A lysine on one helix of the Clostridium 50S ribosomal protein L7/L12 stood out at the site of this nanobody design: the binder's CDR3 loop met it with both backbone hydrogen bonds and a salt bridge. All the structures and binding outcomes here come from computation, and none has been measured.

Target sequence: MVQNKFLQFLSLTKKAGHLIEGYNKCEEAVIKKTVYAVIISCDASENSKNKFKVKCEKNNIPFIEGYNEKELGSVLGREFIKILAVKNEGMANKLLKLWNDSQEH

Starting nanobody: EVQLVESGGGLVQPGGSLTLSCAASGFTFSNNVLAWYRQAPGKKRELVAFITTRGRTFYMDSVKGRFTISRDNAKNSVYLQMNSLRAEDTAVYYCAAFDLRSDDDSWGQGTLVTVSS

Here is the predicted structure of the unmutated complex.
């Protein structure tokens, strides 16, 4: 039906009001532990990816590095998106499952 | 495989109302985000409305104020109340269930809604 289950569900997650967008807002949310997963684009700078990965590991928050900026942006009605965080645990868990299954194929 | 069955479609005049129902067999809806999509002939399938496990709703702009999505977990059912129907609402309507505990999604076969004089 839909070619990319992860991106489809990410769109629903945004429409439900459970996505945070942008580096500073996502960083604050990770430190405060108000999010359950972080998604960063594969074409974000290595410095940004590494800094965020360390913060997510320190705070025990799962970290997904995948999809390019344009793919993430198109799902969310933006030109491009570098980083997102998920404020809902159930939706974050489904996104993680969809991501893990996409890595097997 | 879980199965979703839509019902309630039919022919209705502009300005009329229909209630669509979708029932699940083989599972319970409690951990599912539930949605209605529609597809008009020659068009892409589009999201109409969804309702989360906690009851938060979304509606596409063209149906806001006219359509209401609701869920009844005890009956394993999701509903779409469609009021003030217009010709552009003519489509096959599909229910979908997105299980938050798995990567599987379930889709019904669809029910036709025709809005015509």
């Amino acid at each position: 039906m839909v070619q990319n289950k992860f991106l489809q569900f990410l769109s629903l997650t945004k429409k439900a009001g459970h996505l945070i967008e942008g580096y500073n807002k996502c960083e604050e949310a990770v430190i405060k532990k108000t999010v359950y997963a972080v998604i960063i684009s594969c074409d974000a700078s290595e410095n940004s990816k590494n800094k965020f990965k360390v913060k997510c590991e320190k705070n025990n928050i799962p970290f997904i590095e995948g999809y390019n900026e344009k793919e993430l942006g198109s799902v969310l009605g933006r030109e491009f998106i570098k980083i997102l965080a998920v404020k809902n645990e159930g939706m974050a868990n489904k996104l993680l499952k969809l991501w893990n299954d996409s890595q097997e194929h | 495989e879980v199965q979703l069955v839509e019902s309630g479609g039919g022919l209705v005049q502009p300005g009329g109302s229909l209630t669509l129902s979708c029932a699940a067999s083989g599972f319970t809806f409690s951990n599912n985000v539930l949605a209605w999509y529609r597809q008009a002939p020659g068009k892409k399938r589009e999201l109409v409305a969804f309702i989360t496990t906690r009851g938060r709703t979304f509606y596409m702009d063209s149906v806001k104020g006219r359509f209401t999505i609701s869920r009844d977990n005890a009956k394993n059912s999701v509903y779409l109340q469609m009021n003030s129907l217009r010709a552009e609402d003519t489509a096959v309507y599909y229910c979908a269930a997105f299980d938050l505990r798995s990567d599987d999604d379930s889709w019904g076969q669809g029910t036709l809604v025709t809005v015509s004089s």

Numbering is sequential along each chain and follows no antibody scheme. The lysine was the target's Lys94. Another target helix presented Phe9, Leu12, Lys15 and Ala16 to the nanobody's Leu47, Phe50, Phe58, Phe98 and Leu100. Each mutant was made from, and compared with, the best design so far, called the incumbent.

## Mutant 1: T52W

Thr52, in the nanobody's CDR2, only grazed the target's Met91. Replacing it with tryptophan was strongly disfavored by the calculation. No reliable binding arrangement emerged, which suggests that there was too little room here for a large double ring.

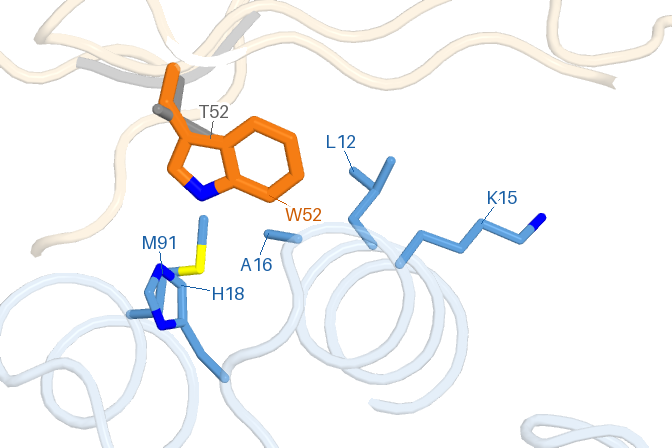
T52W overlaid on the earlier pose, with the old side chain gray, the new one orange and target residues, including His18 and Met91, blue. The close-ups each come from a single predicted structure, whose polar contacts are dashed; the text counts only contacts that most of the models share.

## Mutant 2: L100F

Phenylalanine replaced the CDR3 leucine that lay against the target's Phe9, Gly90 and Lys94. Predicted affinity decreased sharply, and the mutant could not be placed with confidence. Both side chains are hydrophobic, so the trouble was probably the ring's size or flat shape.

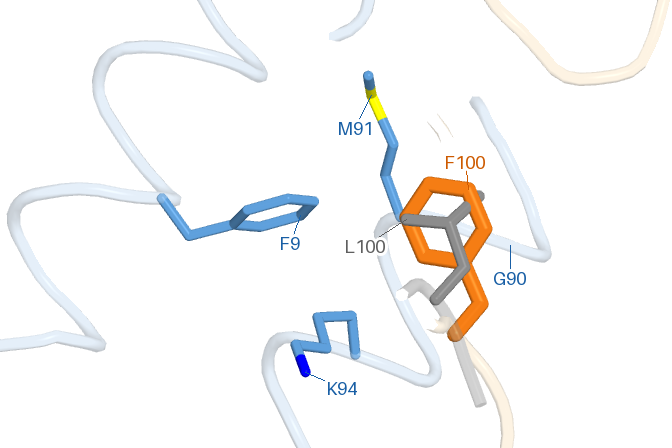
L100F with the target's Phe9, Gly90, Met91 and Lys94.

## Mutant 3: D99E

This change lengthened Asp99 in CDR3, whose backbone hydrogen-bonded to the target's Lys94. Predicted affinity hardly moved, and the incumbent stayed. Glutamate kept the same bond, as one might expect of a contact made through the main chain.

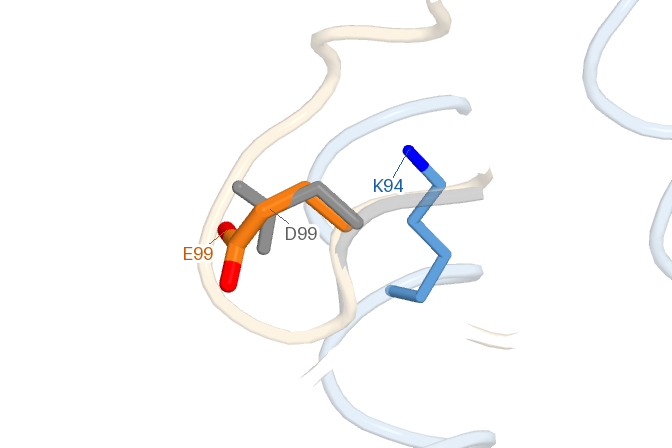
D99E with the target's Lys94.

## Mutant 4: F50A

Phe50 in CDR2, which covered the target's Leu12, Lys15 and Ala16, was cut back to alanine. The change was predicted to diminish binding greatly, and it gave no convincing complex. A lone methyl group presumably could not cover the nonpolar surface that the ring had buried.

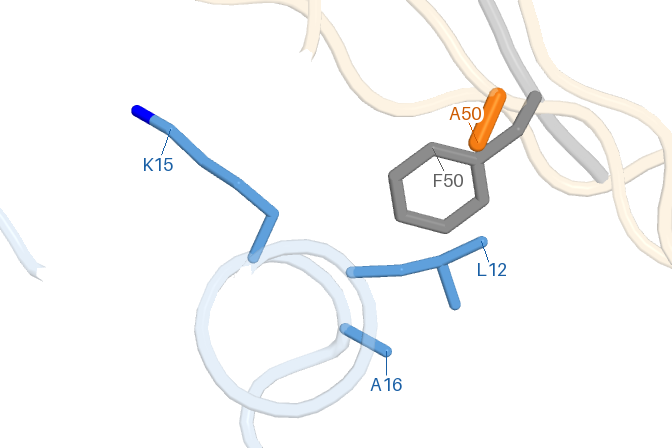
F50A with the target's Leu12, Lys15 and Ala16.

## Mutant 5: D104P

Proline took the place of Asp104, a CDR3 residue in marginal contact with the target's Lys94. This mutant was expected to be a much weaker binder, and its position on the target was uncertain. So slight a contact does not explain the loss, but proline may have distorted the loop.

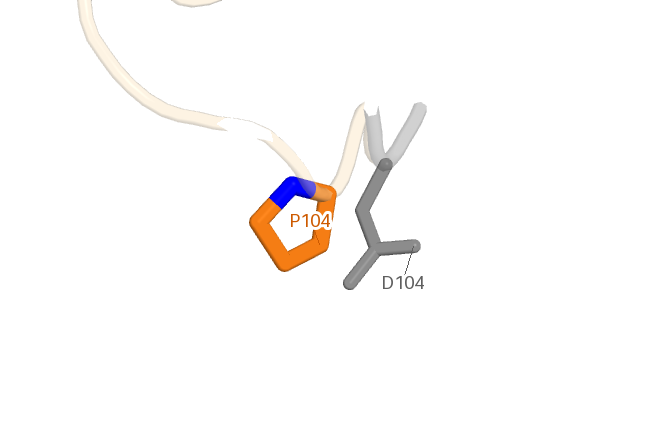
D104P, with no target residue near enough to be drawn.

## Mutant 6: D103H

Asp103 in CDR3 became histidine. The aspartate had made a backbone hydrogen bond to the target's Lys5 and rested against its Leu98 and Asp101, bringing like charges together. The calculation had no clear preference, so the change was not kept.

Histidine touched the target's Lys97, Leu98 and Asp101 and hydrogen-bonded to the last, but the bond to Lys5 disappeared. The gains and the loss may have cancelled.

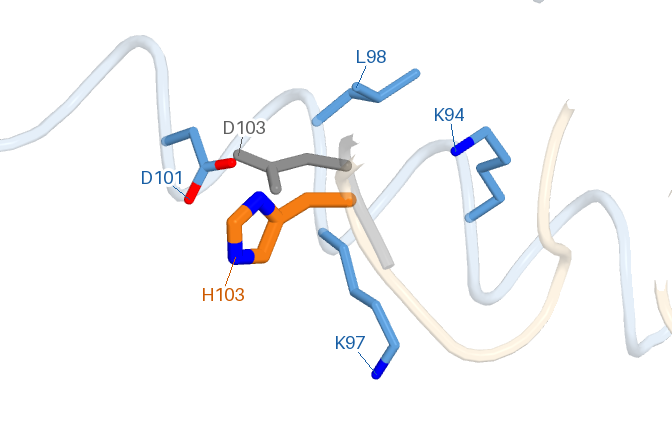
D103H with the target's Lys94, Lys97, Leu98 and Asp101.

## Mutant 7: L100Q

Here glutamine replaced the nanobody's Leu100, next to the target's Phe9, Gly90 and Lys94. The calculation strongly disfavored it and found no dependable fit. Glutamine is near leucine in size, but its amide needs hydrogen-bond partners that this largely nonpolar spot probably lacked.

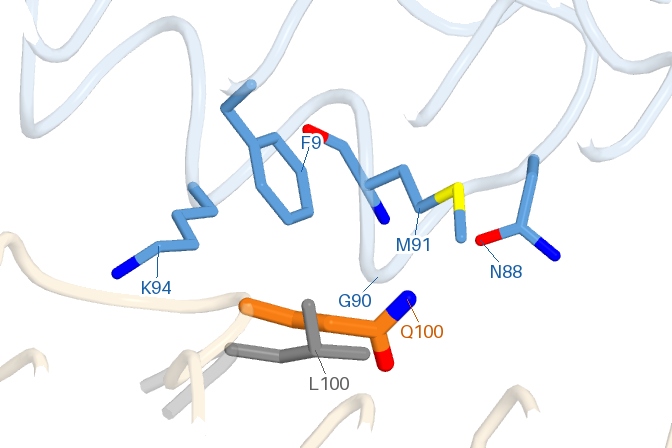
L100Q overlaid on the earlier pose, with the target's Phe9, Asn88, Gly90, Met91 and Lys94.

## Mutant 8: S102W

Ser102, another CDR3 residue bonded through its backbone to the target's Lys94, was changed to tryptophan. Predicted affinity decreased steeply, leaving no well-defined complex. Even a backbone contact needs room for the attached side chain, and the added bulk may have pushed the loop out of place.

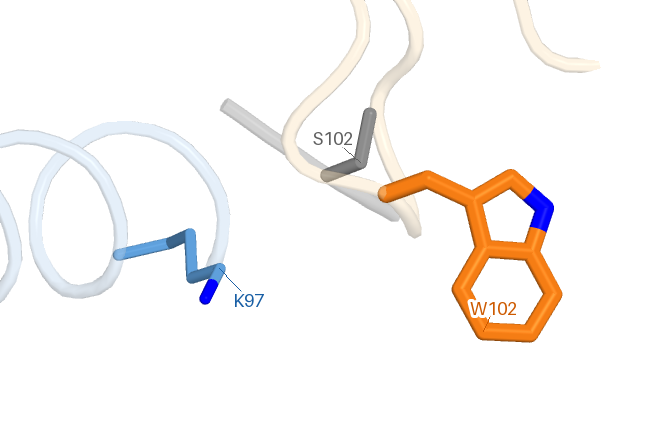
S102W with the target's Lys97.

## Mutant 9: D103P

Proline replaced the nanobody's Asp103, which bonded to the target's Lys5 and sat against its Leu98 and negatively charged Asp101. The change was predicted to boost binding greatly, and this mutant became the incumbent.

Pro103 kept the backbone hydrogen bond to Lys5 and nestled against the target's Lys97, Leu98 and Asp101. Removing the charge repulsion probably helped, although histidine had also removed it without a net gain. Proline's compact ring may additionally have held the loop in a suitable shape.

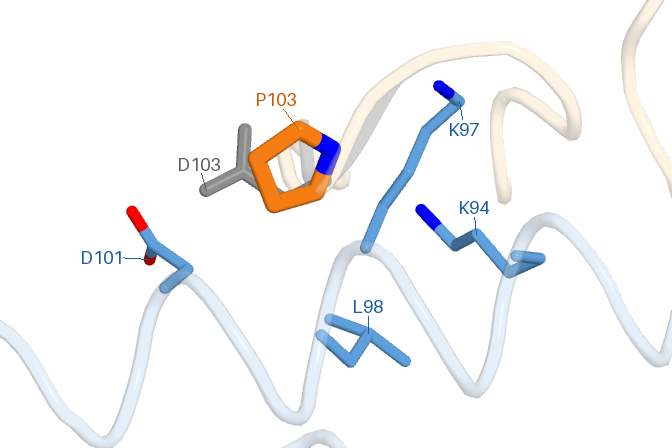
D103P with the target's Lys94, Lys97, Leu98 and Asp101.

## Mutant 10: D105N

With Pro103 carried forward, asparagine replaced Asp105, the CDR3 residue that formed the salt bridge to the target's Lys94. Predicted affinity was essentially unchanged, and the aspartate stayed. Asn105 hydrogen-bonded to the same lysine, so a neutral polar partner appeared to be enough.

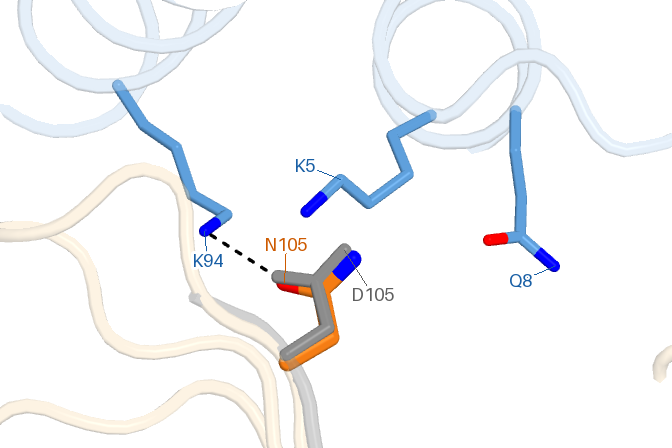
D105N with the target's Lys5, Gln8 and Lys94.

## Mutant 11: F98L

In the incumbent, Phe98 of CDR3 pressed against the target's Gln8, Phe9 and Leu12. Changing it to leucine was heavily disfavored by the calculation. The nanobody adopted a different pose, with its Leu98 on the target's Lys15. The aromatic ring had probably helped set the orientation of the whole binder.

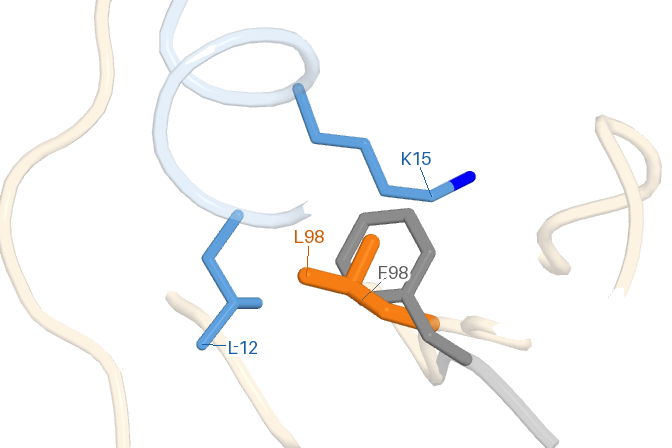
F98L, with the old binder overlaid on the new pose beside the target's Leu12 and Lys15.

## Mutant 12: L100V

The nanobody's Leu100, now touching the target's Met91 as well as Phe9, Gly90 and Lys94, was shortened to valine. The result was expected to bind far more weakly and had no trustworthy pose. Valine branches close to the backbone and probably could not reach as far into this recess.

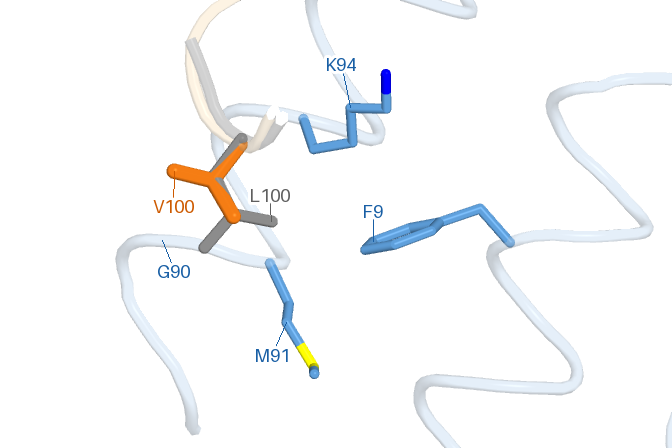
L100V overlaid on the earlier pose, with the target's Phe9, Gly90, Met91 and Lys94.

## Mutant 13: F50Y

This change added a hydroxyl to the nanobody's Phe50, the ring over the target's Leu12, Lys15 and Ala16. A large decrease in predicted affinity followed, with no clear placement on the target. The hydroxyl may have clashed, or been buried without a hydrogen-bond partner.

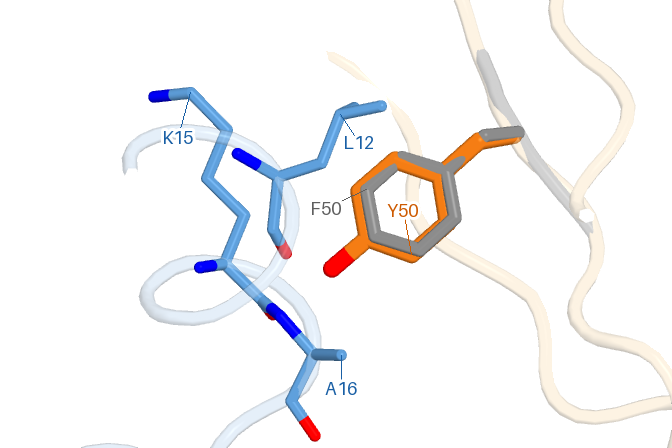
F50Y overlaid on the earlier pose, with the target's Leu12, Lys15 and Ala16.

## Mutant 14: P103W

Tryptophan replaced the nanobody's Pro103, which bonded to the target's Lys5 and lay against its Lys97, Leu98 and Asp101. The calculation strongly favored the incumbent.

Trp103 touched the same patch but lacked the backbone bond to Lys5. That loss, or the loss of proline's rigidity, could account for the drop, and a larger side chain apparently did not compensate.

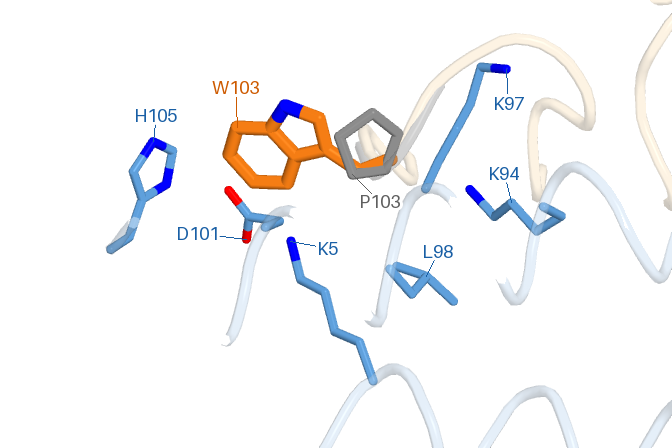
P103W with target residues including Lys5, Lys97, Leu98 and Asp101.

## Mutant 15: F58M

Phe58 in CDR2 leaned on the target's Lys15. Methionine in its place was predicted to diminish binding substantially, and the complex became uncertain. A flat ring can lie along the hydrocarbon stem of a lysine, and flexible methionine probably offered a poorer surface.

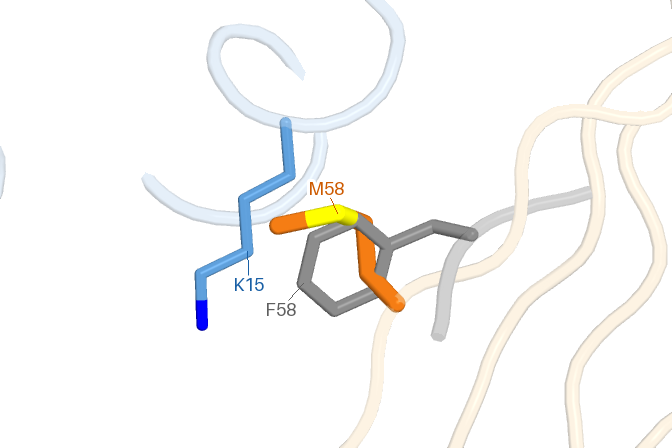
F58M with the target's Lys15.

## Mutant 16: R56G

Glycine replaced Arg56 in CDR2, which touched the target's Ala16 and hydrogen-bonded to its backbone. The mutant was expected to bind about as well as the incumbent, which was retained.

Gly56 made no lasting contact, and the nanobody's Leu47 also lost touch with the target's Leu12. These interactions seem to have contributed little overall.

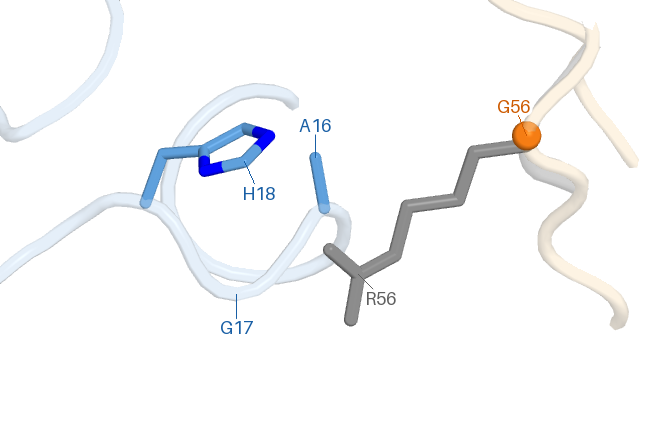
R56G with the target's Ala16, Gly17 and His18.

## Mutant 17: F50N

Asparagine was substituted for the nanobody's Phe50, facing the target's Leu12, Lys15 and Ala16. Predicted affinity decreased greatly, and no credible pose was found. Being both smaller and polar, asparagine was probably ill suited to covering this patch.

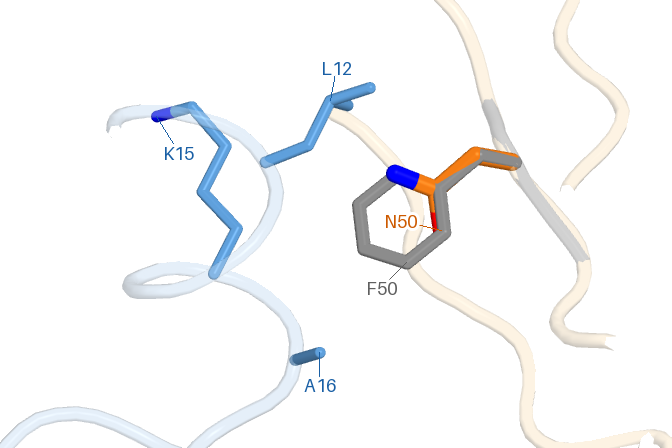
F50N overlaid on the earlier pose, with the target's Leu12, Lys15 and Ala16.

## Mutant 18: V33E

Val33 in CDR1, which just brushed the target's Phe9 and Met91, became glutamate. The change was strongly disfavored by the calculation, which could not settle on a binding mode. A charge beside those hydrophobic residues would probably have to shed water with nothing to pair with.

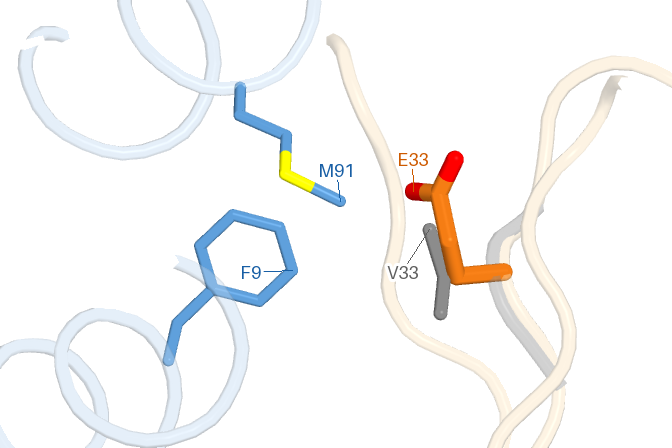
V33E overlaid on the earlier pose, with the target's Phe9 and Met91.

## Mutant 19: R54E

This change reversed the charge of Arg54, a CDR2 residue with no consistent target contact. Predicted affinity increased, and the mutant became the incumbent.

Glu54 hydrogen-bonded to the target's His18. The nanobody's Arg56 shifted its packing from the target's Ala16 to His18, while its Asp104 lost a backbone bond that it had made to Lys94 in the previous incumbent. The new hydrogen bond plausibly drove the gain, and an acid may also suit this lysine-rich target better than an arginine.

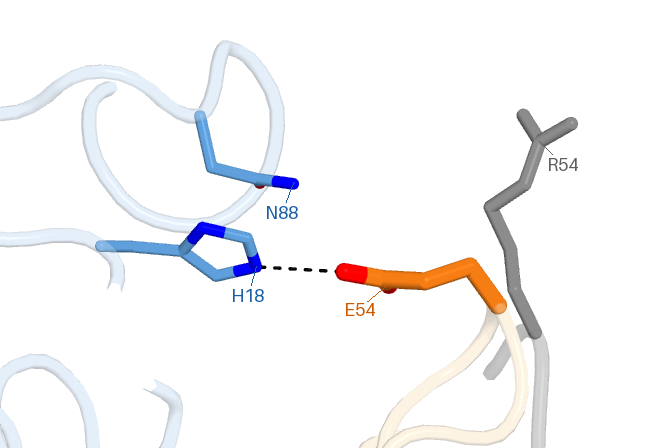
R54E with the target's His18 and Asn88.

## What this target wants

The best design overall carried D103P and R54E. It was predicted to be a far stronger binder than the starting nanobody, and its interface was modelled with confidence.

Final nanobody: EVQLVESGGGLVQPGGSLTLSCAASGFTFSNNVLAWYRQAPGKKRELVAFITTEGRTFYMDSVKGRFTISRDNAKNSVYLQMNSLRAEDTAVYYCAAFDLRSPDDSWGQGTLVTVSS

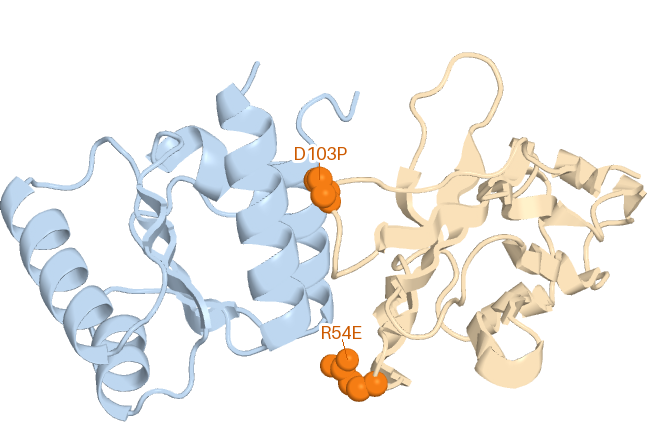
The final complex, with the target pale blue, the nanobody pale orange and the side chains changed by D103P and R54E as orange spheres.

The predictions favor a closely fitted hydrophobic core. On the binder, that means Phe50 over the target's Leu12, Lys15 and Ala16, Phe58 along its Lys15, Phe98 against its Phe9 and Leu12, and Leu100 among its Phe9, Gly90, Met91 and Lys94. Every replacement tried at these binder positions was strongly disfavored, even conservative ones.

Around that core, the target's Lys94 was held by the backbone of binder residues 99 and 102 and by a polar side chain at 105, where aspartate and asparagine fared alike. The calculation preferred proline at binder position 103, against the target's Lys97, Leu98 and Asp101, although its bond to Lys5 was absent from the final model. It also preferred glutamate to arginine at 54, within reach of the target's His18. Glutamate at 99 and glycine at 56 made little difference.

The predictions argue against tryptophan at binder positions 52, 102 and 103, glutamate at 33 and proline at 104. Several of the original residues there hardly touched the target, so a light contact is no guarantee that a position is free to change.